# Designing a nanobody against heat shock protein HspQ

The target is the heat shock protein HspQ from Pseudomonadota.

Target sequence: MTTMDEKIASFGIGQVIHHREFNYRGVIFDVDAVFQGTEEWFQKNVGVGNPSKEEPWYHVLIDQDGRVAYVAERNLLADDPTEPVEHPLLENFFTGFNGDHYQARQTLN

Starting nanobody, numbered sequentially like the target: QVQLVESGGGLVQAGGSLRLSCAASGFTSEILMEAWYRQAPGKEREWVAAIVVSGGKTKYADSVKGRFTISRDNAKNTVYLQMNSLKPEDTAVYYCYVSNYLDYWGQGTQVTVSA

Computed backbone of the complex, before any changes:
């Protein structure tokens, strides 16, 4: 058995989600297998749901708000993808919406 | 130590202009977006304007479109909000917001527009 099992993210880039406690919605634009912020940021900004730094953390474009969020997996739920997300950075990360999820921009080859 | 320092607020008569500044320092990774929010007494904080660092695209709330202009000095990591044709309903504390995948907020600067 392995005690260092690879973290498996439940949500993916382009997926529409909402926050379990604050009930805002958004779209995931990046995923970390574990928390990658600073301890200072964590202490200032994290206090809901008692999240672990050892679970996946998601970078989220918050719908209509113009903010970004960094959210532990336990605080997210899948949301209805048929409602559009509006965000100033949307076009920086996504090319469009296919009715199910936002399609990530491909980098140059 | 990320620091956001807002300035340029004050008292102005309706129809007047103000220019807000927000100087960002202490960032060790690329800034993605800068924005201004405002909060009037007894109301929730609302988005006002945003500028995406890559490409310089701007967006505005309908209530300020045509009157406010957001801009950025890339060399100084400083964002500006030029506010023209000010109205009493623009009275609020204005907050600088910066994102580099994490979010950061300034302390706010008061703008008061008298009739």
């Amino acid at each position: 058995m392995t005690t260092m099992d690879e973290k498996i993210a439940s949500f993916g880039i382009g997926q529409v989600i909402h926050h379990r406690e604050f009930n805002y919605r958004g779209v995931i634009f990046d995923v970390d297998a574990v928390f990658q912020g600073t301890e200072e940021w964590f202490q200032k900004n994290v206090g809901v749901g008692n999240p672990s730094k050892e679970e996946p953390w998601y970078h989220v474009l918050i719908d209509q708000d113009g903010r970004v969020a960094y959210v532990a997996e336990r605080n997210l739920l899948a949301d209805d993808p048929t409602e559009p997300v509006e965000h100033p950075l949307l076009e920086n990360f996504f090319t469009g919406f296919n009715g199910d999820h936002y399609q990530a921009r491909q980098t140059l080859n | 130590q990320v620091q956001l320092v807002e300035s340029g607020g004050g008292l102005v008569q309706a129809g007047g202009s103000l220019r807000l500044s927000c100087a960002a320092s202490g960032f060790t990774s690329e800034i993605l977006m800068e924005a201004w929010y405002r909060q009037a007494p007894g109301k929730e904080r609302e988005w006002v304007a945003a500028i995406v660092v890559s490409g310089g695209k701007t967006k505005y709330a309908d209530s300020v479109k045509g009157r406010f202009t957001i801009s950025r000095d890339n060399a100084k990591n400083t964002v500006y909000l030029q506010m023209n044709s000010l109205k009493p309903e623009d009275t609020a504390v204005y907050y600088c917001y910066v994102s580099n995948y994490l979010d950061y907020w300034g302390q706010g600067t008061q703008v008061t527009v008298s009739a």

All structures and binding outcomes here are computational predictions rather than measurements.

## Trial 1: L to W at position 102

The predicted effect on binding of L to W at position 102, in the binder's CDR3, is an improvement over the starting design.

Leucine touches the target's W41 and Y70. Tryptophan keeps both and also reaches the target's Q36, G37 and H59. Its broad ring probably covers this partly aromatic patch more fully, outweighing the loss of contacts from binder M33 to target H87 and from binder Y104 to target W41. This variant becomes the working design, the baseline for further changes until another betters it.

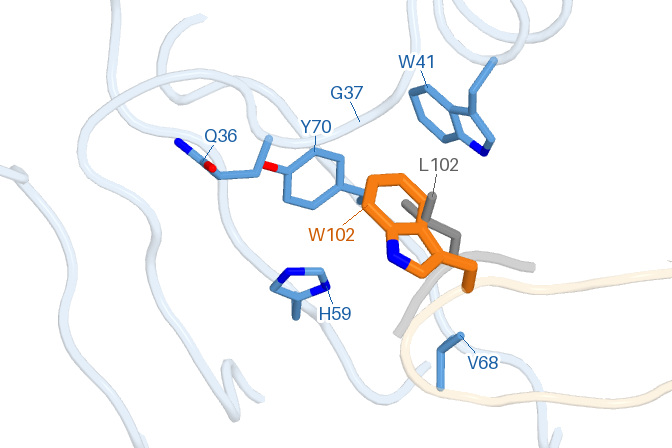
L to W at position 102, with the old side chain in gray, the new one in orange, and target residues including W41, H59 and Y70 in blue. Throughout, dashed lines are the polar contacts of just the one model drawn; the discussion ignores those that don't recur across predictions.

## Trial 2: Y to S at position 101

Here's the takeaway for Y to S at position 101, in CDR3: predicted binding deteriorates sharply.

Tyrosine rests against the target's F29, D30, H59 and F93. With serine, the model cannot place the binder reliably, so there are no new contacts to compare. The large ring likely serves as an anchor that a small polar side chain cannot replace. Y101 stays.

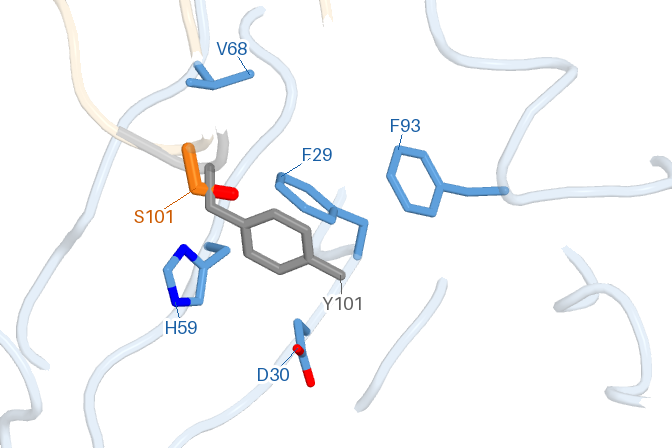
Y to S at position 101, with target F29, D30, H59 and F93.

## Trial 3: E to P at position 30

For E to P at position 30, in CDR1, predicted binding is steady.

Neither residue makes a lasting contact with the target, which may explain why removing a charge and constraining the backbone matters so little. The working design keeps E30.

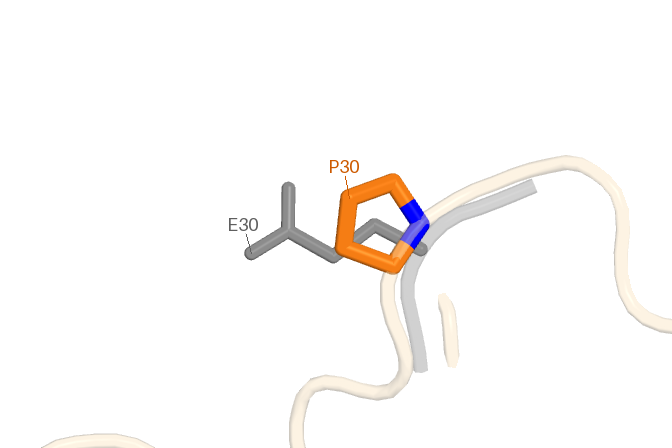
E to P at position 30, with no target residue near enough to be drawn.

## Trial 4: K to R at position 59, Y to M at position 97

Modelled binding deteriorates after K to R at position 59, in CDR2, together with Y to M at position 97, in CDR3.

Arginine touches the target's P88, as lysine does. Methionine still lies against target R67 but loses tyrosine's hydrogen bond to the backbone of target V68. Binder D103 picks up a bond to that backbone and binder M33 regains target H87, while binder W102 loses target Q36. The missing tyrosine bond is a plausible cause, but the two changes cannot be separated. Neither is kept.

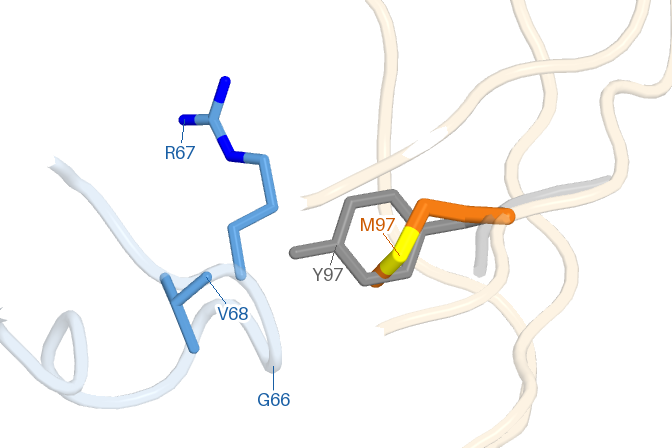
Y to M at position 97, with target G66, R67 and V68.

## Trial 5: Y to L at position 97, W to F at position 102

For Y to L at position 97 with W to F at position 102, both in CDR3, the model expects binding to fall steeply.

Leucine keeps the contact with target R67 but cannot hydrogen bond to the backbone of target V68. Phenylalanine retains tryptophan's partners except target Q36. Binder Y37, in the framework, also loses its bond to the backbone of target R67. Binder D103 now touches and hydrogen bonds to target V68, apparently without making up the loss. Either change could contribute, and both are dropped.

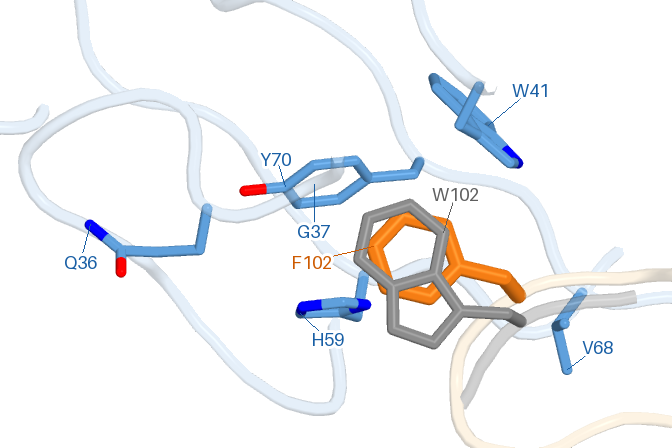
W to F at position 102, with target Q36, G37, W41, H59 and Y70.

## Trial 6: K to V at position 57, S to F at position 99

The predicted effect of K to V at position 57, in CDR2, and S to F at position 99, in CDR3, is a large reduction in binding.

In the working design, lysine only grazes the target's E91, and valine makes no stable contact. Serine touches target V68, while phenylalanine also reaches target F29 and L89. However, binder L32 loses target L89, and binder Y101 loses target F93. The new ring may crowd its neighbours out of place, though removing a positive charge near E91 could also matter. The working design is unchanged.

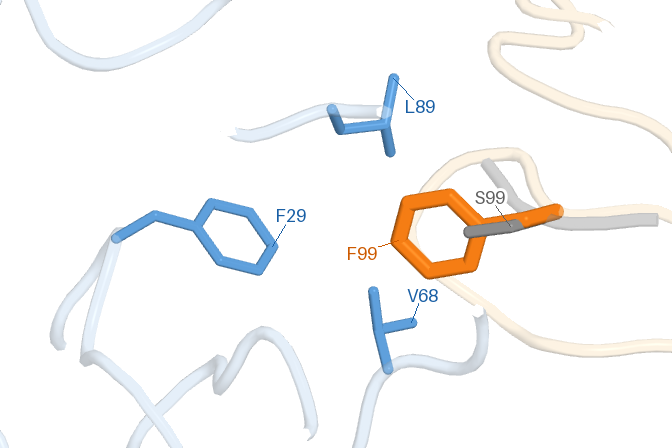
S to F at position 99, with target F29, V68 and L89.

## Trial 7: E to K at position 30, G to N at position 55

Here's the takeaway for E to K at position 30, in CDR1, and G to N at position 55, in CDR2: predicted binding improves.

Neither position holds a contact with the target before or after. The one gain is a hydrogen bond from binder S54 to target N92. A small adjustment of CDR2 might allow that bond, but the contacts do not reveal which change is responsible. Both enter the working design, joining W102.

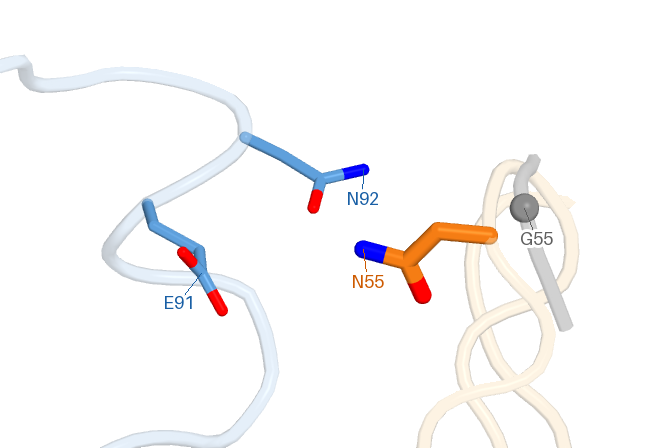
G to N at position 55, with target E91 and N92.

## Trial 8: Y to F at position 97

For Y to F at position 97, predicted binding is lower.

This change removes only a hydroxyl group. The ring still meets target R67 and now touches target G66, but the hydrogen bond to the backbone of target V68 disappears. Binder Y37 also loses its bond to the backbone of target D65, binder L32 loses target F93, and binder S99 loses target V68.

The hydroxyl probably helps seat the binder against the target's strand, which also fits the methionine and leucine results. Y97 stays.

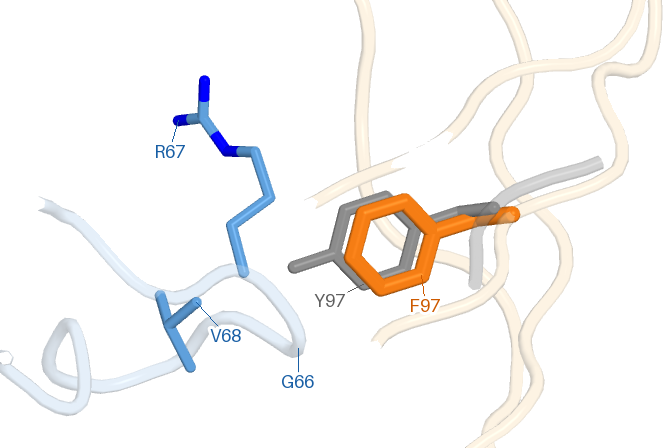
Y to F at position 97, with target G66, R67 and V68.

## Trial 9: Y to E at position 97, Y to W at position 101

Modelled binding deteriorates greatly after Y to E at position 97 combined with Y to W at position 101.

Glutamate might seem a natural partner for target R67, yet it holds no contact, giving up both the packing against R67 and the bond to target V68. Tryptophan preserves the contacts with target F29, D30, H59 and F93, including a hydrogen bond to D30 that Y101 makes in this working design. It also adds a bond from its backbone to H59. Suspicion therefore falls on position 97, although W101 is not tested alone. Neither change is kept.

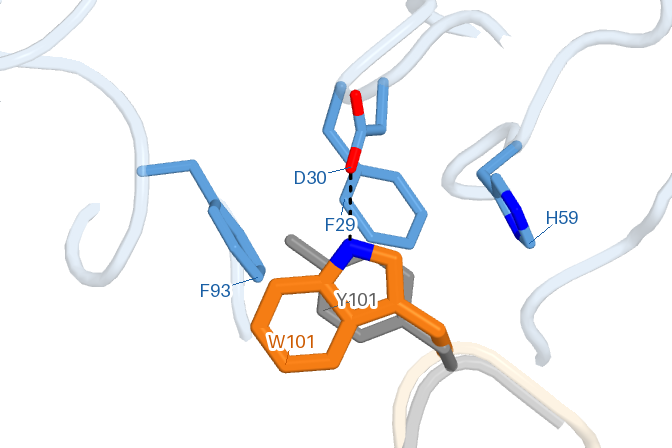
Y to W at position 101, with target F29, D30, H59 and F93.

## Trial 10: S to N at position 99

For S to N at position 99, the model expects binding to hold.

Both residues touch the target's V68, and the amide gains no new partner. There seems to be room for a slightly larger polar side chain, but no reward for it. The working design keeps S99.

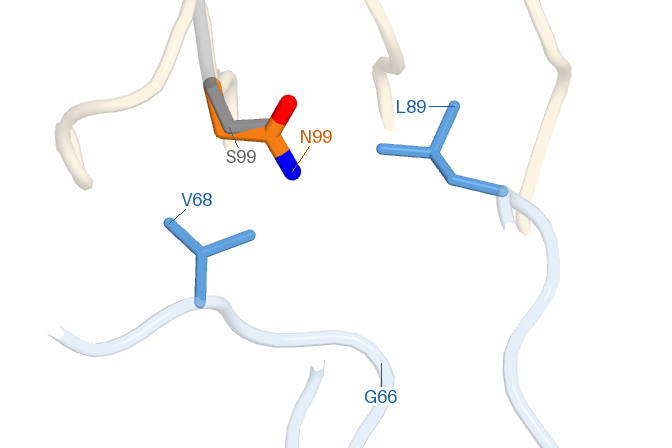
S to N at position 99, with target G66, V68 and L89.

## Trial 11: V to I at position 52

The predicted effect on binding of V to I at position 52, in CDR2, is a reduction.

Both side chains sit against P88 and L89 in a target loop, so the extra carbon reaches nothing new. Elsewhere, binder S99 loses target V68. The fit may already be snug with valine, though the contacts offer little explanation. V52 stays.

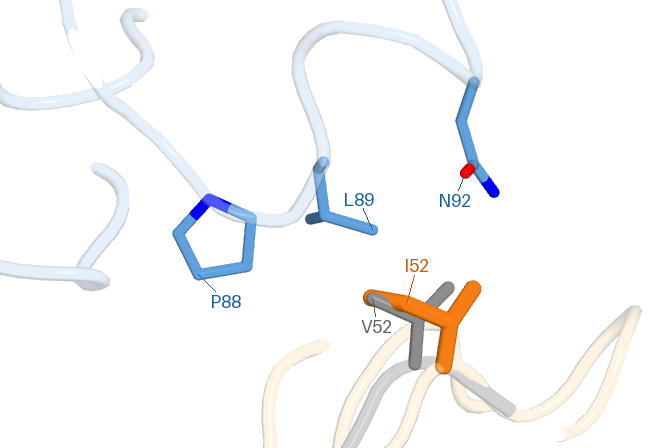
V to I at position 52, with target P88, L89 and N92.

## Trial 12: S to F at position 54

Here's the takeaway for S to F at position 54, in CDR2: predicted binding weakens.

Serine hydrogen bonds to N92, in a target helix. Phenylalanine leans against the same residue but cannot make that bond. A nonpolar ring is probably a poor exchange for a hydroxyl beside this polar amide. S54 is retained.

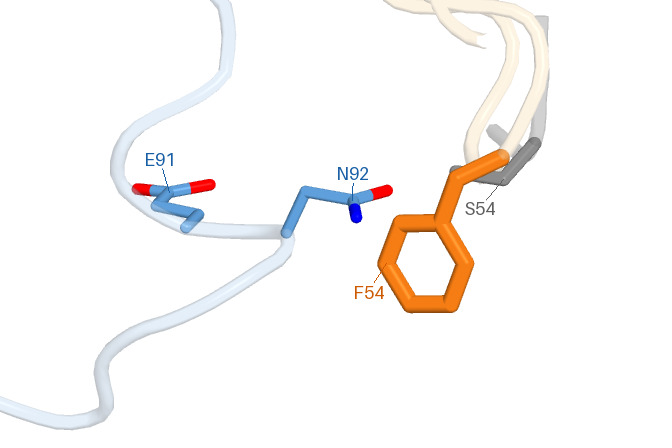
S to F at position 54, with target E91 and N92.

## Trial 13: N to D at position 55

For N to D at position 55, predicted binding is about the same.

Neither side chain engages the target consistently, and the added negative charge carries no evident cost. This suggests that the gain in trial 7 does not depend on asparagine's amide in particular. The working design keeps N55.

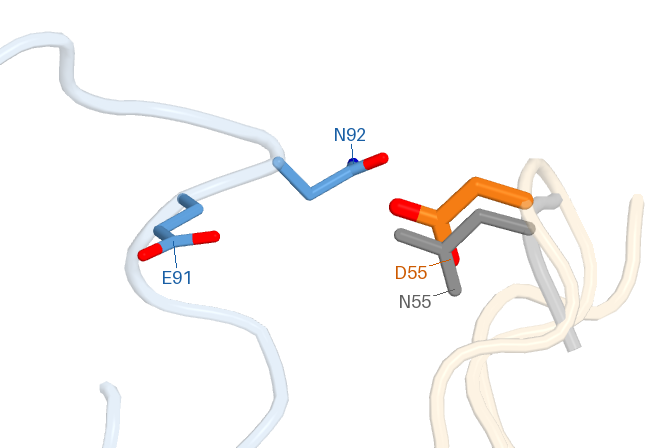
N to D at position 55, with target E91 and N92.

## Trial 14: W to L at position 102

Modelled binding deteriorates after W to L at position 102, which reverses the first change.

Leucine keeps target W41 and Y70 but gives up target Q36, G37 and H59. Binder Y101 trades its hydrogen bond to target D30 for one from its backbone to target H59. Binder D103 bonds through its backbone to target W41, which binder Y104 also touches again. These gains apparently cannot replace the broad ring, so W102 stays, now supported in two sequence backgrounds.

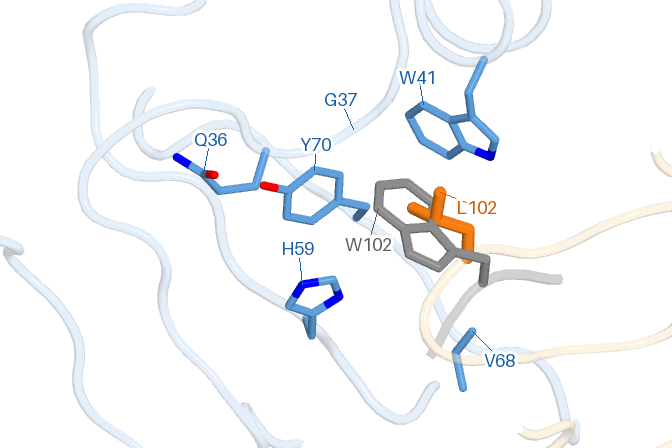
W to L at position 102, with target Q36, G37, W41, H59 and Y70.

## Trial 15: Y to E at position 101

For Y to E at position 101, the model expects binding to fall sharply.

Glutamate still touches target F29 and gains a backbone hydrogen bond to target H59, but tyrosine's packing against target D30, H59 and F93 is gone. The hydrogen bond to D30 gives way to two negative charges close together. Repulsion probably compounds the loss of the ring, whose importance the serine trial already suggests. Y101 remains.

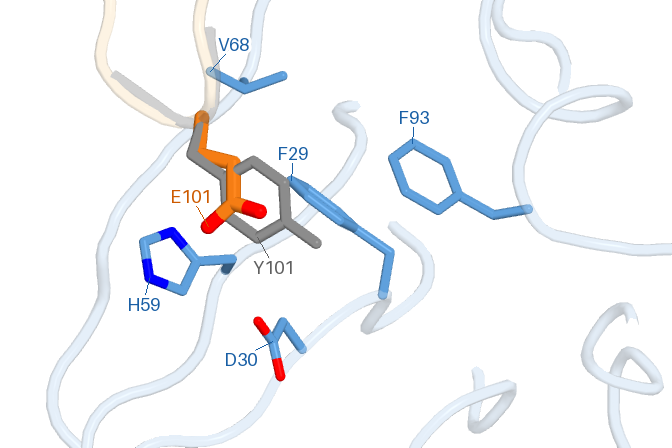
Y to E at position 101, with target F29, D30, H59 and F93.

## Trial 16: D to E at position 103

The predicted effect on binding of D to E at position 103, in CDR3, is an improvement.

Aspartate only brushes target V68, whereas glutamate forms a salt bridge with target R67. The charge is the same, so the additional methylene group likely supplies the reach needed to meet the arginine. E103 joins the working design.

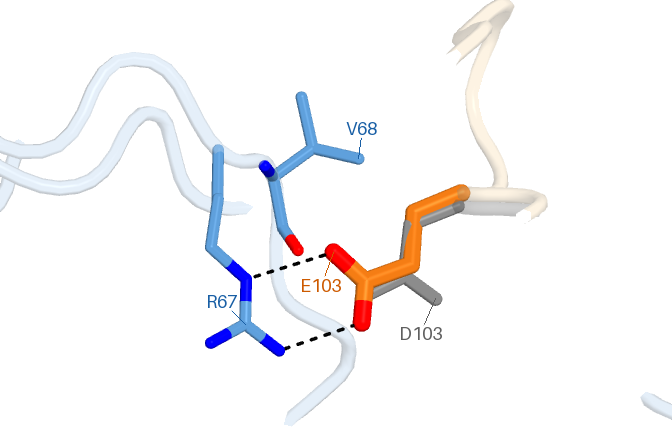
D to E at position 103, with target R67 and V68.

## What this target wants from a binder

The best design overall carries four changes: E to K at position 30, G to N at position 55, L to W at position 102 and D to E at position 103. It is predicted to bind far better than the starting nanobody, and its interface is modelled with confidence.

Final sequence: QVQLVESGGGLVQAGGSLRLSCAASGFTSKILMEAWYRQAPGKEREWVAAIVVSNGKTKYADSVKGRFTISRDNAKNTVYLQMNSLKPEDTAVYYCYVSNYWEYWGQGTQVTVSA

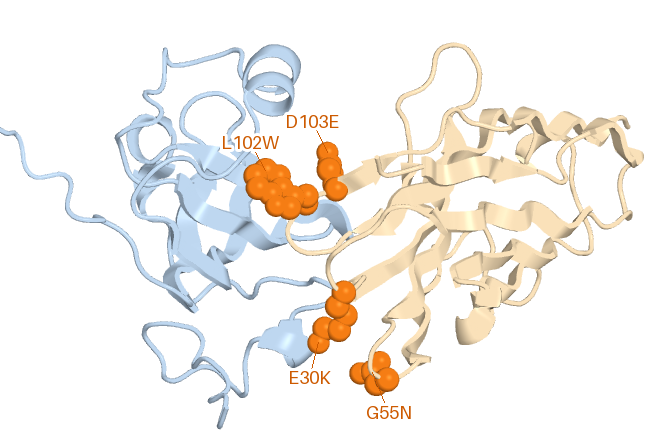
The final complex, with the target in pale blue, the binder in pale orange, and side chains that differ from the start as orange spheres.

The predictions favor large aromatic residues in CDR3. Binder Y101 covers target F29, D30, H59 and F93, while binder W102 spans target Q36, G37, W41, H59 and Y70.

Along the target's D65 to V68 stretch, they favor well-placed polar groups. Binder Y97 and Y37 hydrogen bond to the backbones of target V68 and D65, respectively. Both tyrosines and the binder's framework W105 lie against target R67, which binder E103 pairs with by charge.

Around target P88 and L89, the favored design uses binder L32, M33 and V52 for nonpolar contact, with binder K59 also touching P88. Beside them, binder S54 hydrogen bonds to target N92, and binder K57 forms a salt bridge with target E91. Several of these residues are never varied alone, so their roles rest on the modelled contacts.

The predictions argue against a small or acidic residue at binder position 101, leucine at 102, loss of the tyrosine hydroxyl at 97, and added bulk at 52 or 54. They tolerate serine or asparagine at 99, while phenylalanine there remains suspect. Positions 30 and 55 make no steady contact and accept some variation, with K30 and N55 favored as a pair.